Redesigning a minibinder against a clostridial nucleotidyltransferase domain protein

The starting design was a helical minibinder of 74 residues, modeled against a nucleotidyltransferase domain-containing protein from Clostridia. All structures and effects on binding described here were computed, and none has been tested by experiment.

Target sequence: MRKRYSLIKKKRSVILNKIKDLLAAKKEISFVYVHGSFIDGETFSDIDIAVYLSPMPAGTDSIYYEFALESAIEEQTGYPVDVRIINKAPLSFKFSVLRSGKCILEKDEDLRVAFQERTTSMYYDFAPFREQYLKEVLKL

Starting binder sequence: MKLSRKELIRLIRRLYRDFRKFLRELRKIREEIPEYAGEYVEEFREDWEERYKDFPEVKKLVEEFFKKVKKELQ

Computed backbone of the complex, before any changes:
Amino acid sequence: MRKRYSLIKKKRSVILNKIKDLLAAKKEISFVYVHGSFIDGETFSDIDIAVYLSPMPAGTDSIYYEFALESAIEEQTGYPVDVRIINKAPLSFKFSVLRSGKCILEKDEDLRVAFQERTTSMYYDFAPFREQYLKEVLKL
Amino acid sequence: MKLSRKELIRLIRRLYRDFRKFLRELRKIREEIPEYAGEYVEEFREDWEERYKDFPEVKKLVEEFFKKVKKELQ
Repeated sequence: MRKRYSLIKKKRSVILNKIKDLLAAKKEISFVYVHGSFIDGETFSDIDIAVYLSPMPAGTDSIYYEFALESAIEEQTGYPVDVRIINKAPLSFKFSVLRSGKCILEKDEDLRVAFQERTTSMYYDFAPFREQYLKEVLKL
Repeated sequence: MKLSRKELIRLIRRLYRDFRKFLRELRKIREEIPEYAGEYVEEFREDWEERYKDFPEVKKLVEEFFKKVKKELQ
């Protein structure tokens, strides 16, 4: 069974600021969301982080890049971390991050807003009956 | 590019956790919006097969997983 942590909001905010400062130093990171139970749950087992890269570093394997960030953030925060490059992630994943995550770093507002508008537009355009269902059933 | 033993173990554990999360969400989609299930499966299949293309052992697990998922959707 994976360990669960319980932290008050003030301590989670300290951790978010550490993550923000560390990731701000990476020139290729344009914006960052934290999502999952660290943001919206009473307890969490890890910290889920989505990063948008611009430009994408040439020759960089996304798995190795994600692992390097995870290791650095885990060292600084003491908690397990999952990093995902979100640039070309599945549409439903991107929408979920935007809907329920918290943006903790934004170097390029126009890029983040464009990403949000594009993702949201594509999500609703895919299935109009899904839009109605989400509004009535899931209160979105 | 080759993963160390530690990195490979970490990646496989992450993959199986992601399999469980995917199946949990797929179940909700099939109950609420069954017409979307096929697109949801294809979005993640394409993403994961591309992500792990340079790690043959992991890519094989992903391919086997989605073969089972697609069979179940039939």

The binder sat on the target through its first two helices and neighboring loops. Its L3, L11, Y52 and F55 covered a hydrophobic patch formed by target I63, Y64 and F67. Alongside them, binder R10, R14 and R51 formed salt bridges with an acidic stretch made up of target E66, E70 and E74. Helix 2 also lay across target P90, L91 and S92 and reached F126. Each candidate was compared with the parent sequence, meaning the best design at that point.

1. Swapping in R14A and R51L decreased predicted affinity sharply. In the parent sequence, R14 on helix 1 paired with target E66 and E70 and hydrogen-bonded to the backbone of V83, while R51 on helix 2 also paired with E66. The candidate could not be placed reliably on the target, so its contacts were unknown. Removing positive charge opposite the acidic stretch was a plausible cause, although the two swaps could not be judged separately.

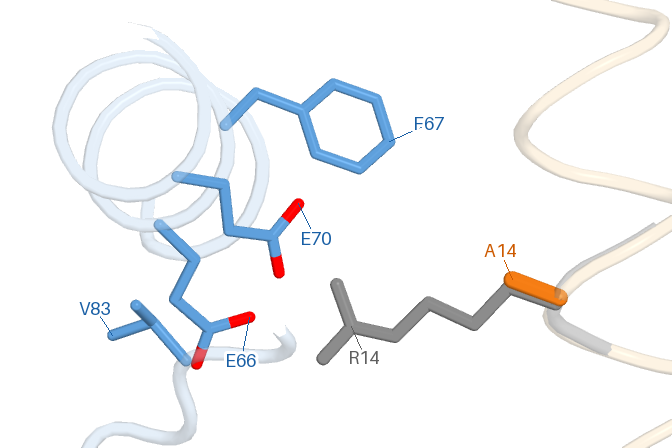
R14A, overlaid on the parent's pose near target E66, F67, E70 and V83, with the old side chain in gray, the new one in orange and target residues in blue. These views use one predicted model apiece and draw its polar contacts as dashes; the text goes by what most predictions agree on, which may be fewer bonds.

2. With F44L and D47N, predicted affinity was essentially unchanged, and neither swap was kept. Both helix 2 positions still rested on target P90. Binder N47 exchanged the aspartate's salt bridge to target R84 for a hydrogen bond to the backbone of K88, suggesting that this surface could accept a neutral polar group in place of a charge.

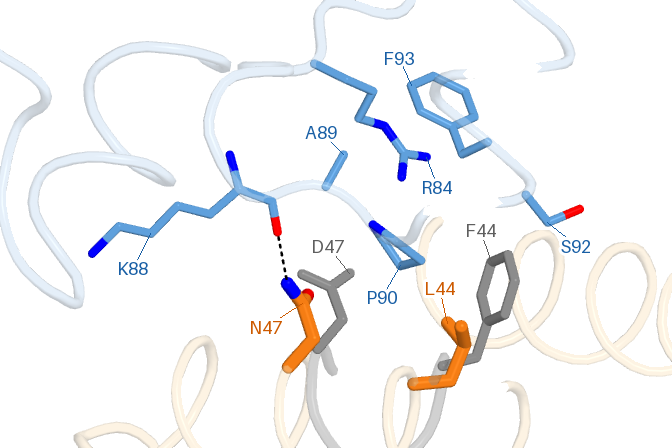
D47N and F44L beside target R84, K88, P90 and S92.

3. M1Q and D47H increased predicted affinity, and both entered the parent sequence. At the binder's N terminus, Q1 stayed against target Y64 and hydrogen-bonded to D61, which methionine had only packed against. Binder H47 kept the contact with target P90 but gave up the salt bridge to R84, and binder R51 no longer sat close to the like charge of R84. Either swap could have supplied the gain.

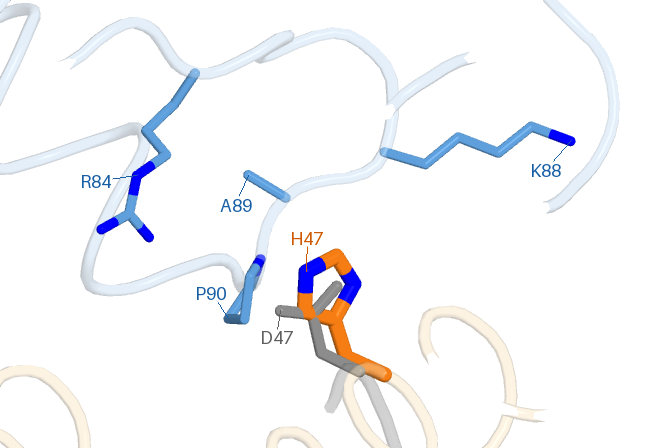
D47H with target R84, K88, A89 and P90.

4. The candidate carrying L3F and E43R showed a decrease in predicted affinity. In the binder's opening loop, F3 spread over target I63, Y64 and F67 but lacked the backbone hydrogen bond that L3 made to Y64. On helix 2, E43 had packed against target P90 and L91 and bonded to the L91 backbone, whereas R43 only grazed L91 and M122. The wider aromatic contact apparently did not offset these losses.

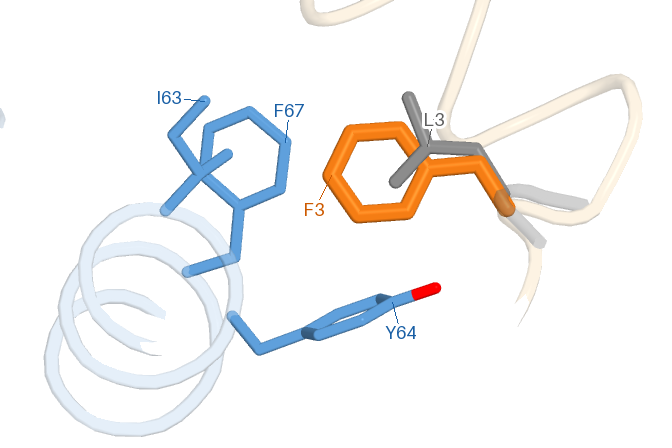
L3F against target I63, Y64 and F67.

5. Y52R alone caused a large decrease in predicted affinity. The tyrosine on helix 2 had rested on target I63, but arginine found no lasting contact. Neighboring binder R51 also left I63, although it gained a hydrogen bond to target S62. The likely cost was uncovering a hydrophobic side chain that an aromatic ring could shield better than a flexible, charged group.

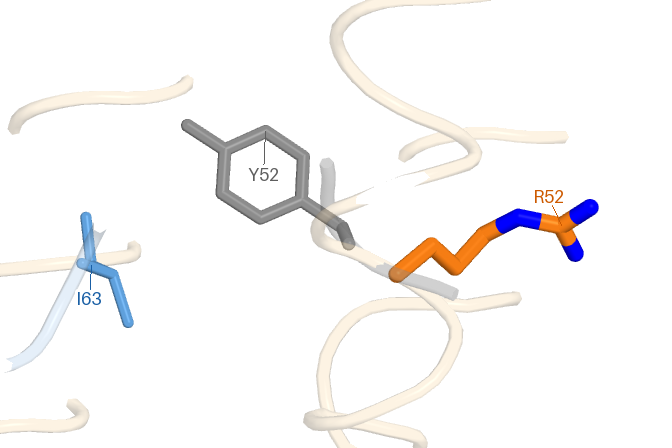
Y52R next to target I63.

6. Pairing R10N with Y36M decreased predicted affinity. On helix 1, R10 had lain along target F67 and formed salt bridges with E70 and E74, while the short, neutral asparagine scarcely reached F67. On helix 2, M36 retained the contact with target F126 and added F129. The contacts pointed toward position 10 as the source of the loss, though that swap was not tested alone.

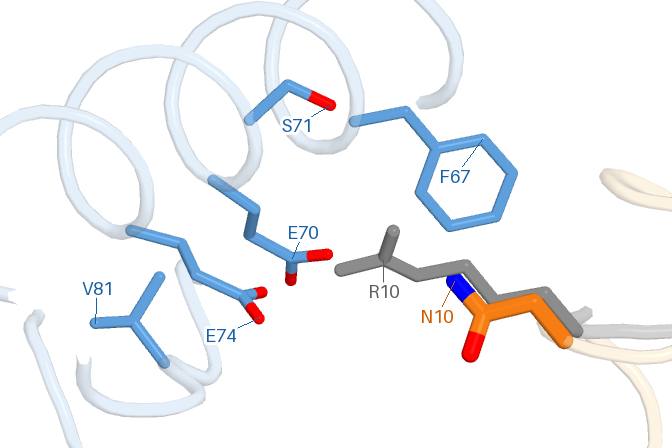
R10N near target F67, E70 and E74.

7. E32Y and E35S left predicted affinity about where it was. Neither glutamate, on helix 1 and helix 2 respectively, had engaged the target consistently. Binder Y32 now met target E136, and S35 brushed F129, but the salt bridges from binder R10 to target E74 and from binder R14 to target D82 disappeared. Gains and losses may have balanced, and the parent sequence was retained.

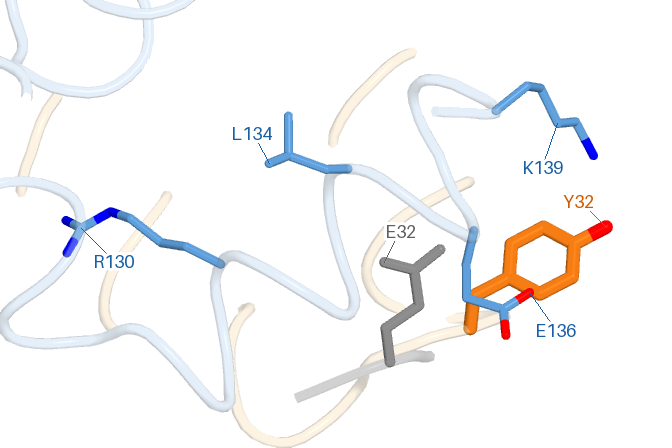
E32Y among target R130, L134, E136 and K139.

8. When I33A was combined with H47E, predicted affinity decreased. Binder A33, in the loop after helix 1, touched target P128, whereas isoleucine had no stable partner in the parent model. Binder E47 lay against target P90 just as histidine had, and binder D54 lost its contact with target T60. These modest differences did not clearly explain the result.

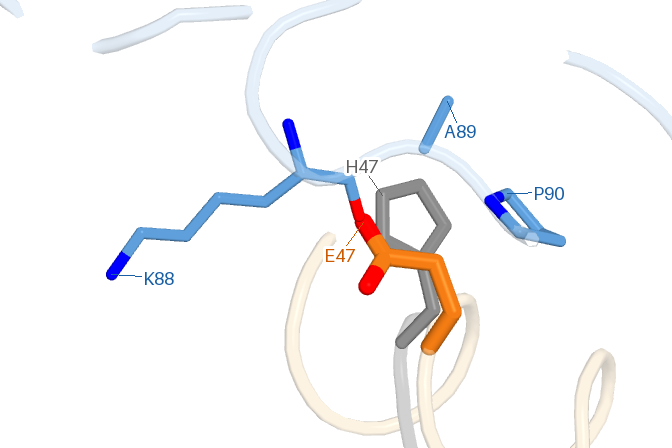
H47E beside target K88, A89 and P90.

9. E32Y together with F55L made no appreciable difference to predicted affinity, and the pair was set aside. Binder Y32 reached target V137 this time. In the loop after helix 2, F55 had packed against target T60 and I63, which the smaller leucine only skimmed. Either that packing mattered little, or new contacts around binder positions 32 and 33 compensated.

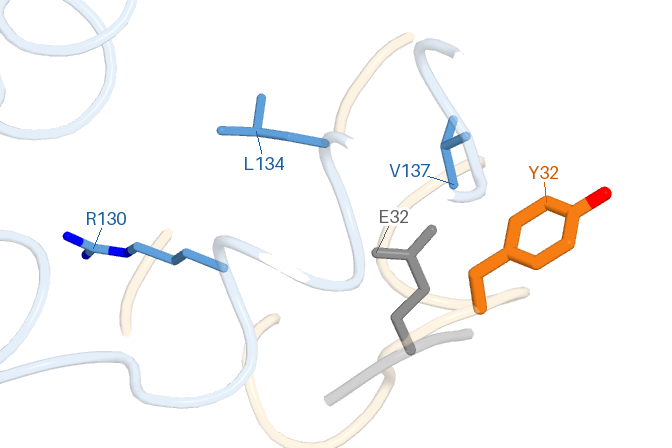
E32Y with target R130, L134 and V137.

10. The single swap F55H increased predicted affinity and was carried forward. Histidine kept a ring against target I63 and added a hydrogen bond to target D61, which the phenylalanine side chain could not make. A polar ring probably suited this boundary between hydrophobic and acidic surface. The gain came even though binder R14 lost its links to target E66 and V83, and binder R17 its salt bridge to target D82.

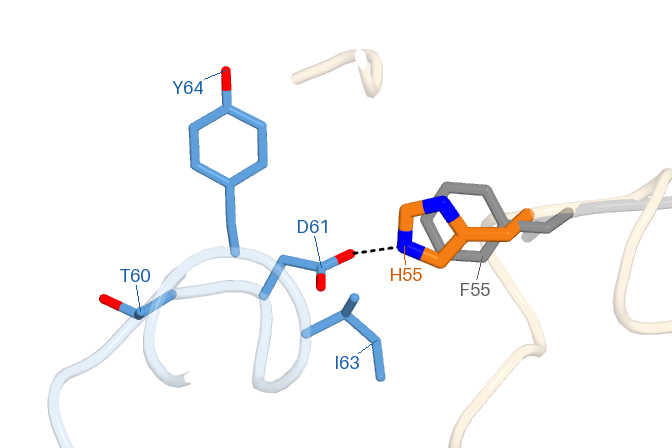
F55H near target T60, D61, I63 and Y64.

11. H47L brought a decrease in predicted affinity. In the current parent sequence, binder H47 both rested on target P90 and hydrogen-bonded to the backbone of K88. Leucine preserved only the packing, which suggested that the polar contact was useful. However, N47 had made a similar bond in candidate 2 without a net gain, so the shape of histidine may also have mattered.

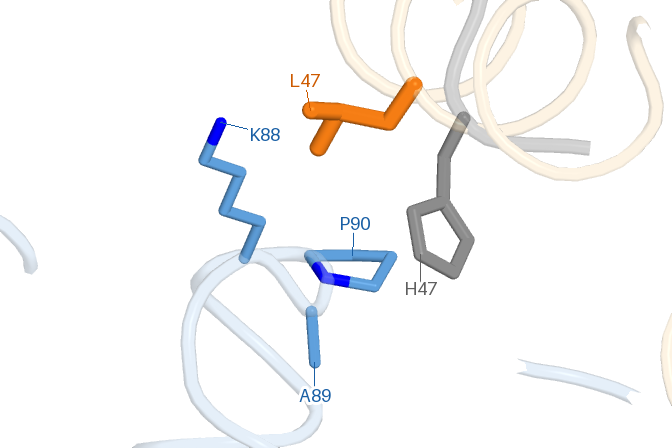
H47L alongside target K88, A89 and P90.

12. After the swaps R14H and E39Q, predicted affinity decreased. Binder R14 had formed salt bridges with target E70 and D82 and packed against D82 and R84. Histidine, shorter and mostly uncharged, made only glancing contact with them. Position 39 on helix 2 stayed against target F126, so losing the arginine's reach and charge was the likelier explanation.

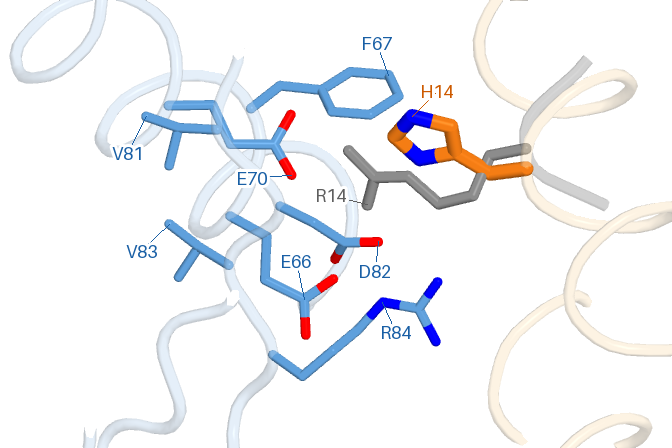
R14H facing target E66, E70, D82 and R84.

13. E7Q and Y36K produced an increase in predicted affinity, and the candidate became the parent sequence. On helix 1, Q7 kept the contact with target F67 while removing a negative charge near the acidic stretch. Binder K36 remained on target F126, left F129 and hydrogen-bonded to the backbone of D125. Nearby, binder I29 and I33 closed onto F126, and binder E32 paired with target R130. Both swaps were chemically plausible contributors, and neither was isolated.

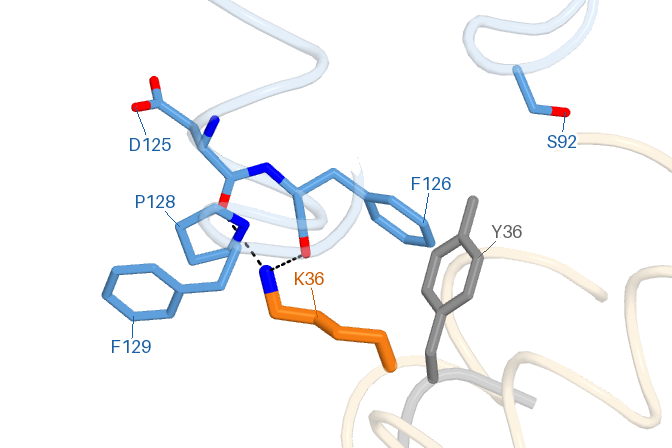
Y36K near target D125, F126, P128 and F129.

14. With R10K alone, predicted affinity held roughly steady. Lysine preserved the packing on target F67 and the salt bridge to E70, but not the arginine's links to E74 and the V81 backbone. Binder R14 picked up a hydrogen bond to that backbone instead. A long, positive side chain seemed sufficient at position 10, and the parent sequence kept its arginine.

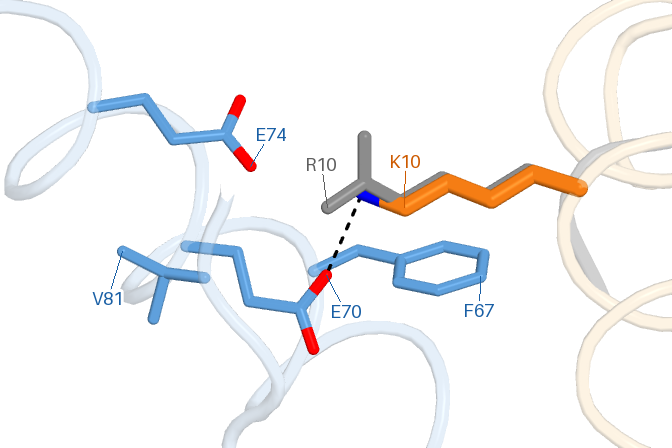
R10K with target F67, E70, E74 and V81.

15. Combining R10K with L11Q decreased predicted affinity greatly. Because R10K alone had been tolerated, the comparison implicated L11Q, at least in this combination. Binder K10 formed salt bridges with target E70, E74 and D82, and Q11 on helix 1 still touched target I63 and F67 as leucine had. The trouble probably lay in the chemistry of that contact: an amide pressed against hydrophobic side chains gives up hydrogen bonds to water without replacing them.

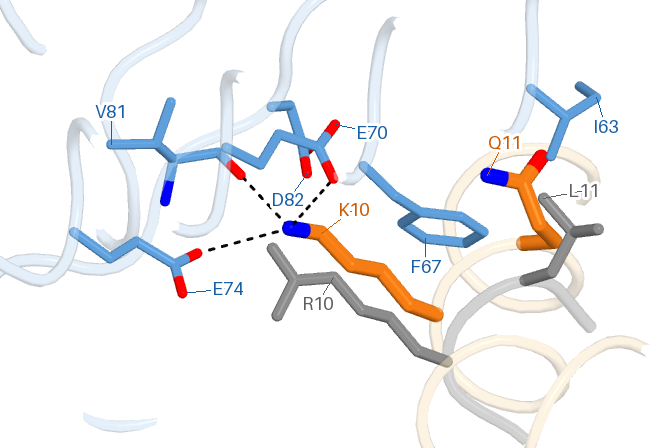
R10K and L11Q opposite target I63, F67, E70, E74 and D82.

16. I33M and K68E had little effect on predicted affinity and were not adopted. In the binder loop, M33 kept the isoleucine's contacts with target F126 and A127 and extended to R130, with no evident benefit. Position 68 on helix 3 had no persistent target contact with either charge.

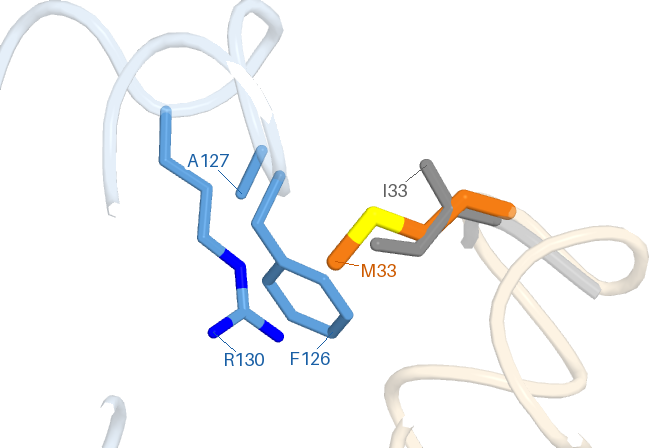
I33M beside target F126, A127 and R130.

The best design was candidate 13, which carried M1Q, E7Q, Y36K, D47H and F55H. Its predicted affinity was far higher than that of the starting design, and its interface was modeled with confidence.

Final binder sequence: QKLSRKQLIRLIRRLYRDFRKFLRELRKIREEIPEKAGEYVEEFREHWEERYKDHPEVKKLVEEFFKKVKKELQ

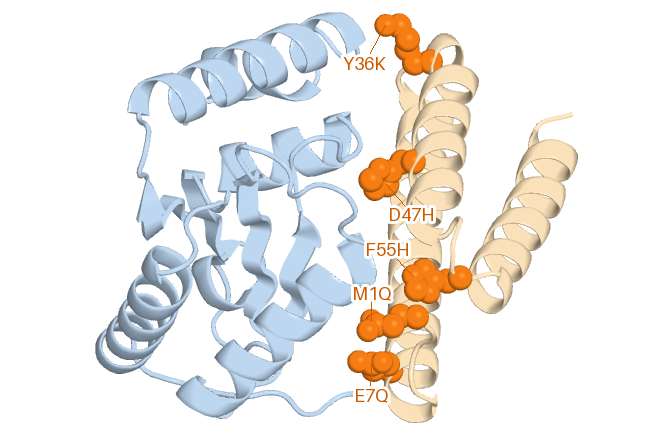
The final complex, with the target in pale blue, the binder in pale orange and the side chains that differ from the start as orange spheres.

Against this target, the predictions favored a binder that covered target I63, Y64 and F67 with hydrophobic side chains, notably L11 and Y52, supported by L3. They also favored long, positive side chains opposite target E66, E70, E74 and D82: arginine or lysine at binder position 10, with arginine retained at 14 and 51. Around this center, the preferred residues combined packing with a hydrogen bond, as binder H55 did at target I63 and D61, and binder H47 at target P90 and K88. Binder Q1, E43 and K36, the last lying on target F126 beside D125, fitted the same pattern, although their support, like that for neutral Q7, came only from paired swaps. The changes to avoid, by these predictions, were placing an amide or a charge on the hydrophobic patch at position 11 or 52, shortening and neutralizing the basic side chains, and replacing the polar ring at position 47 with a purely aliphatic group.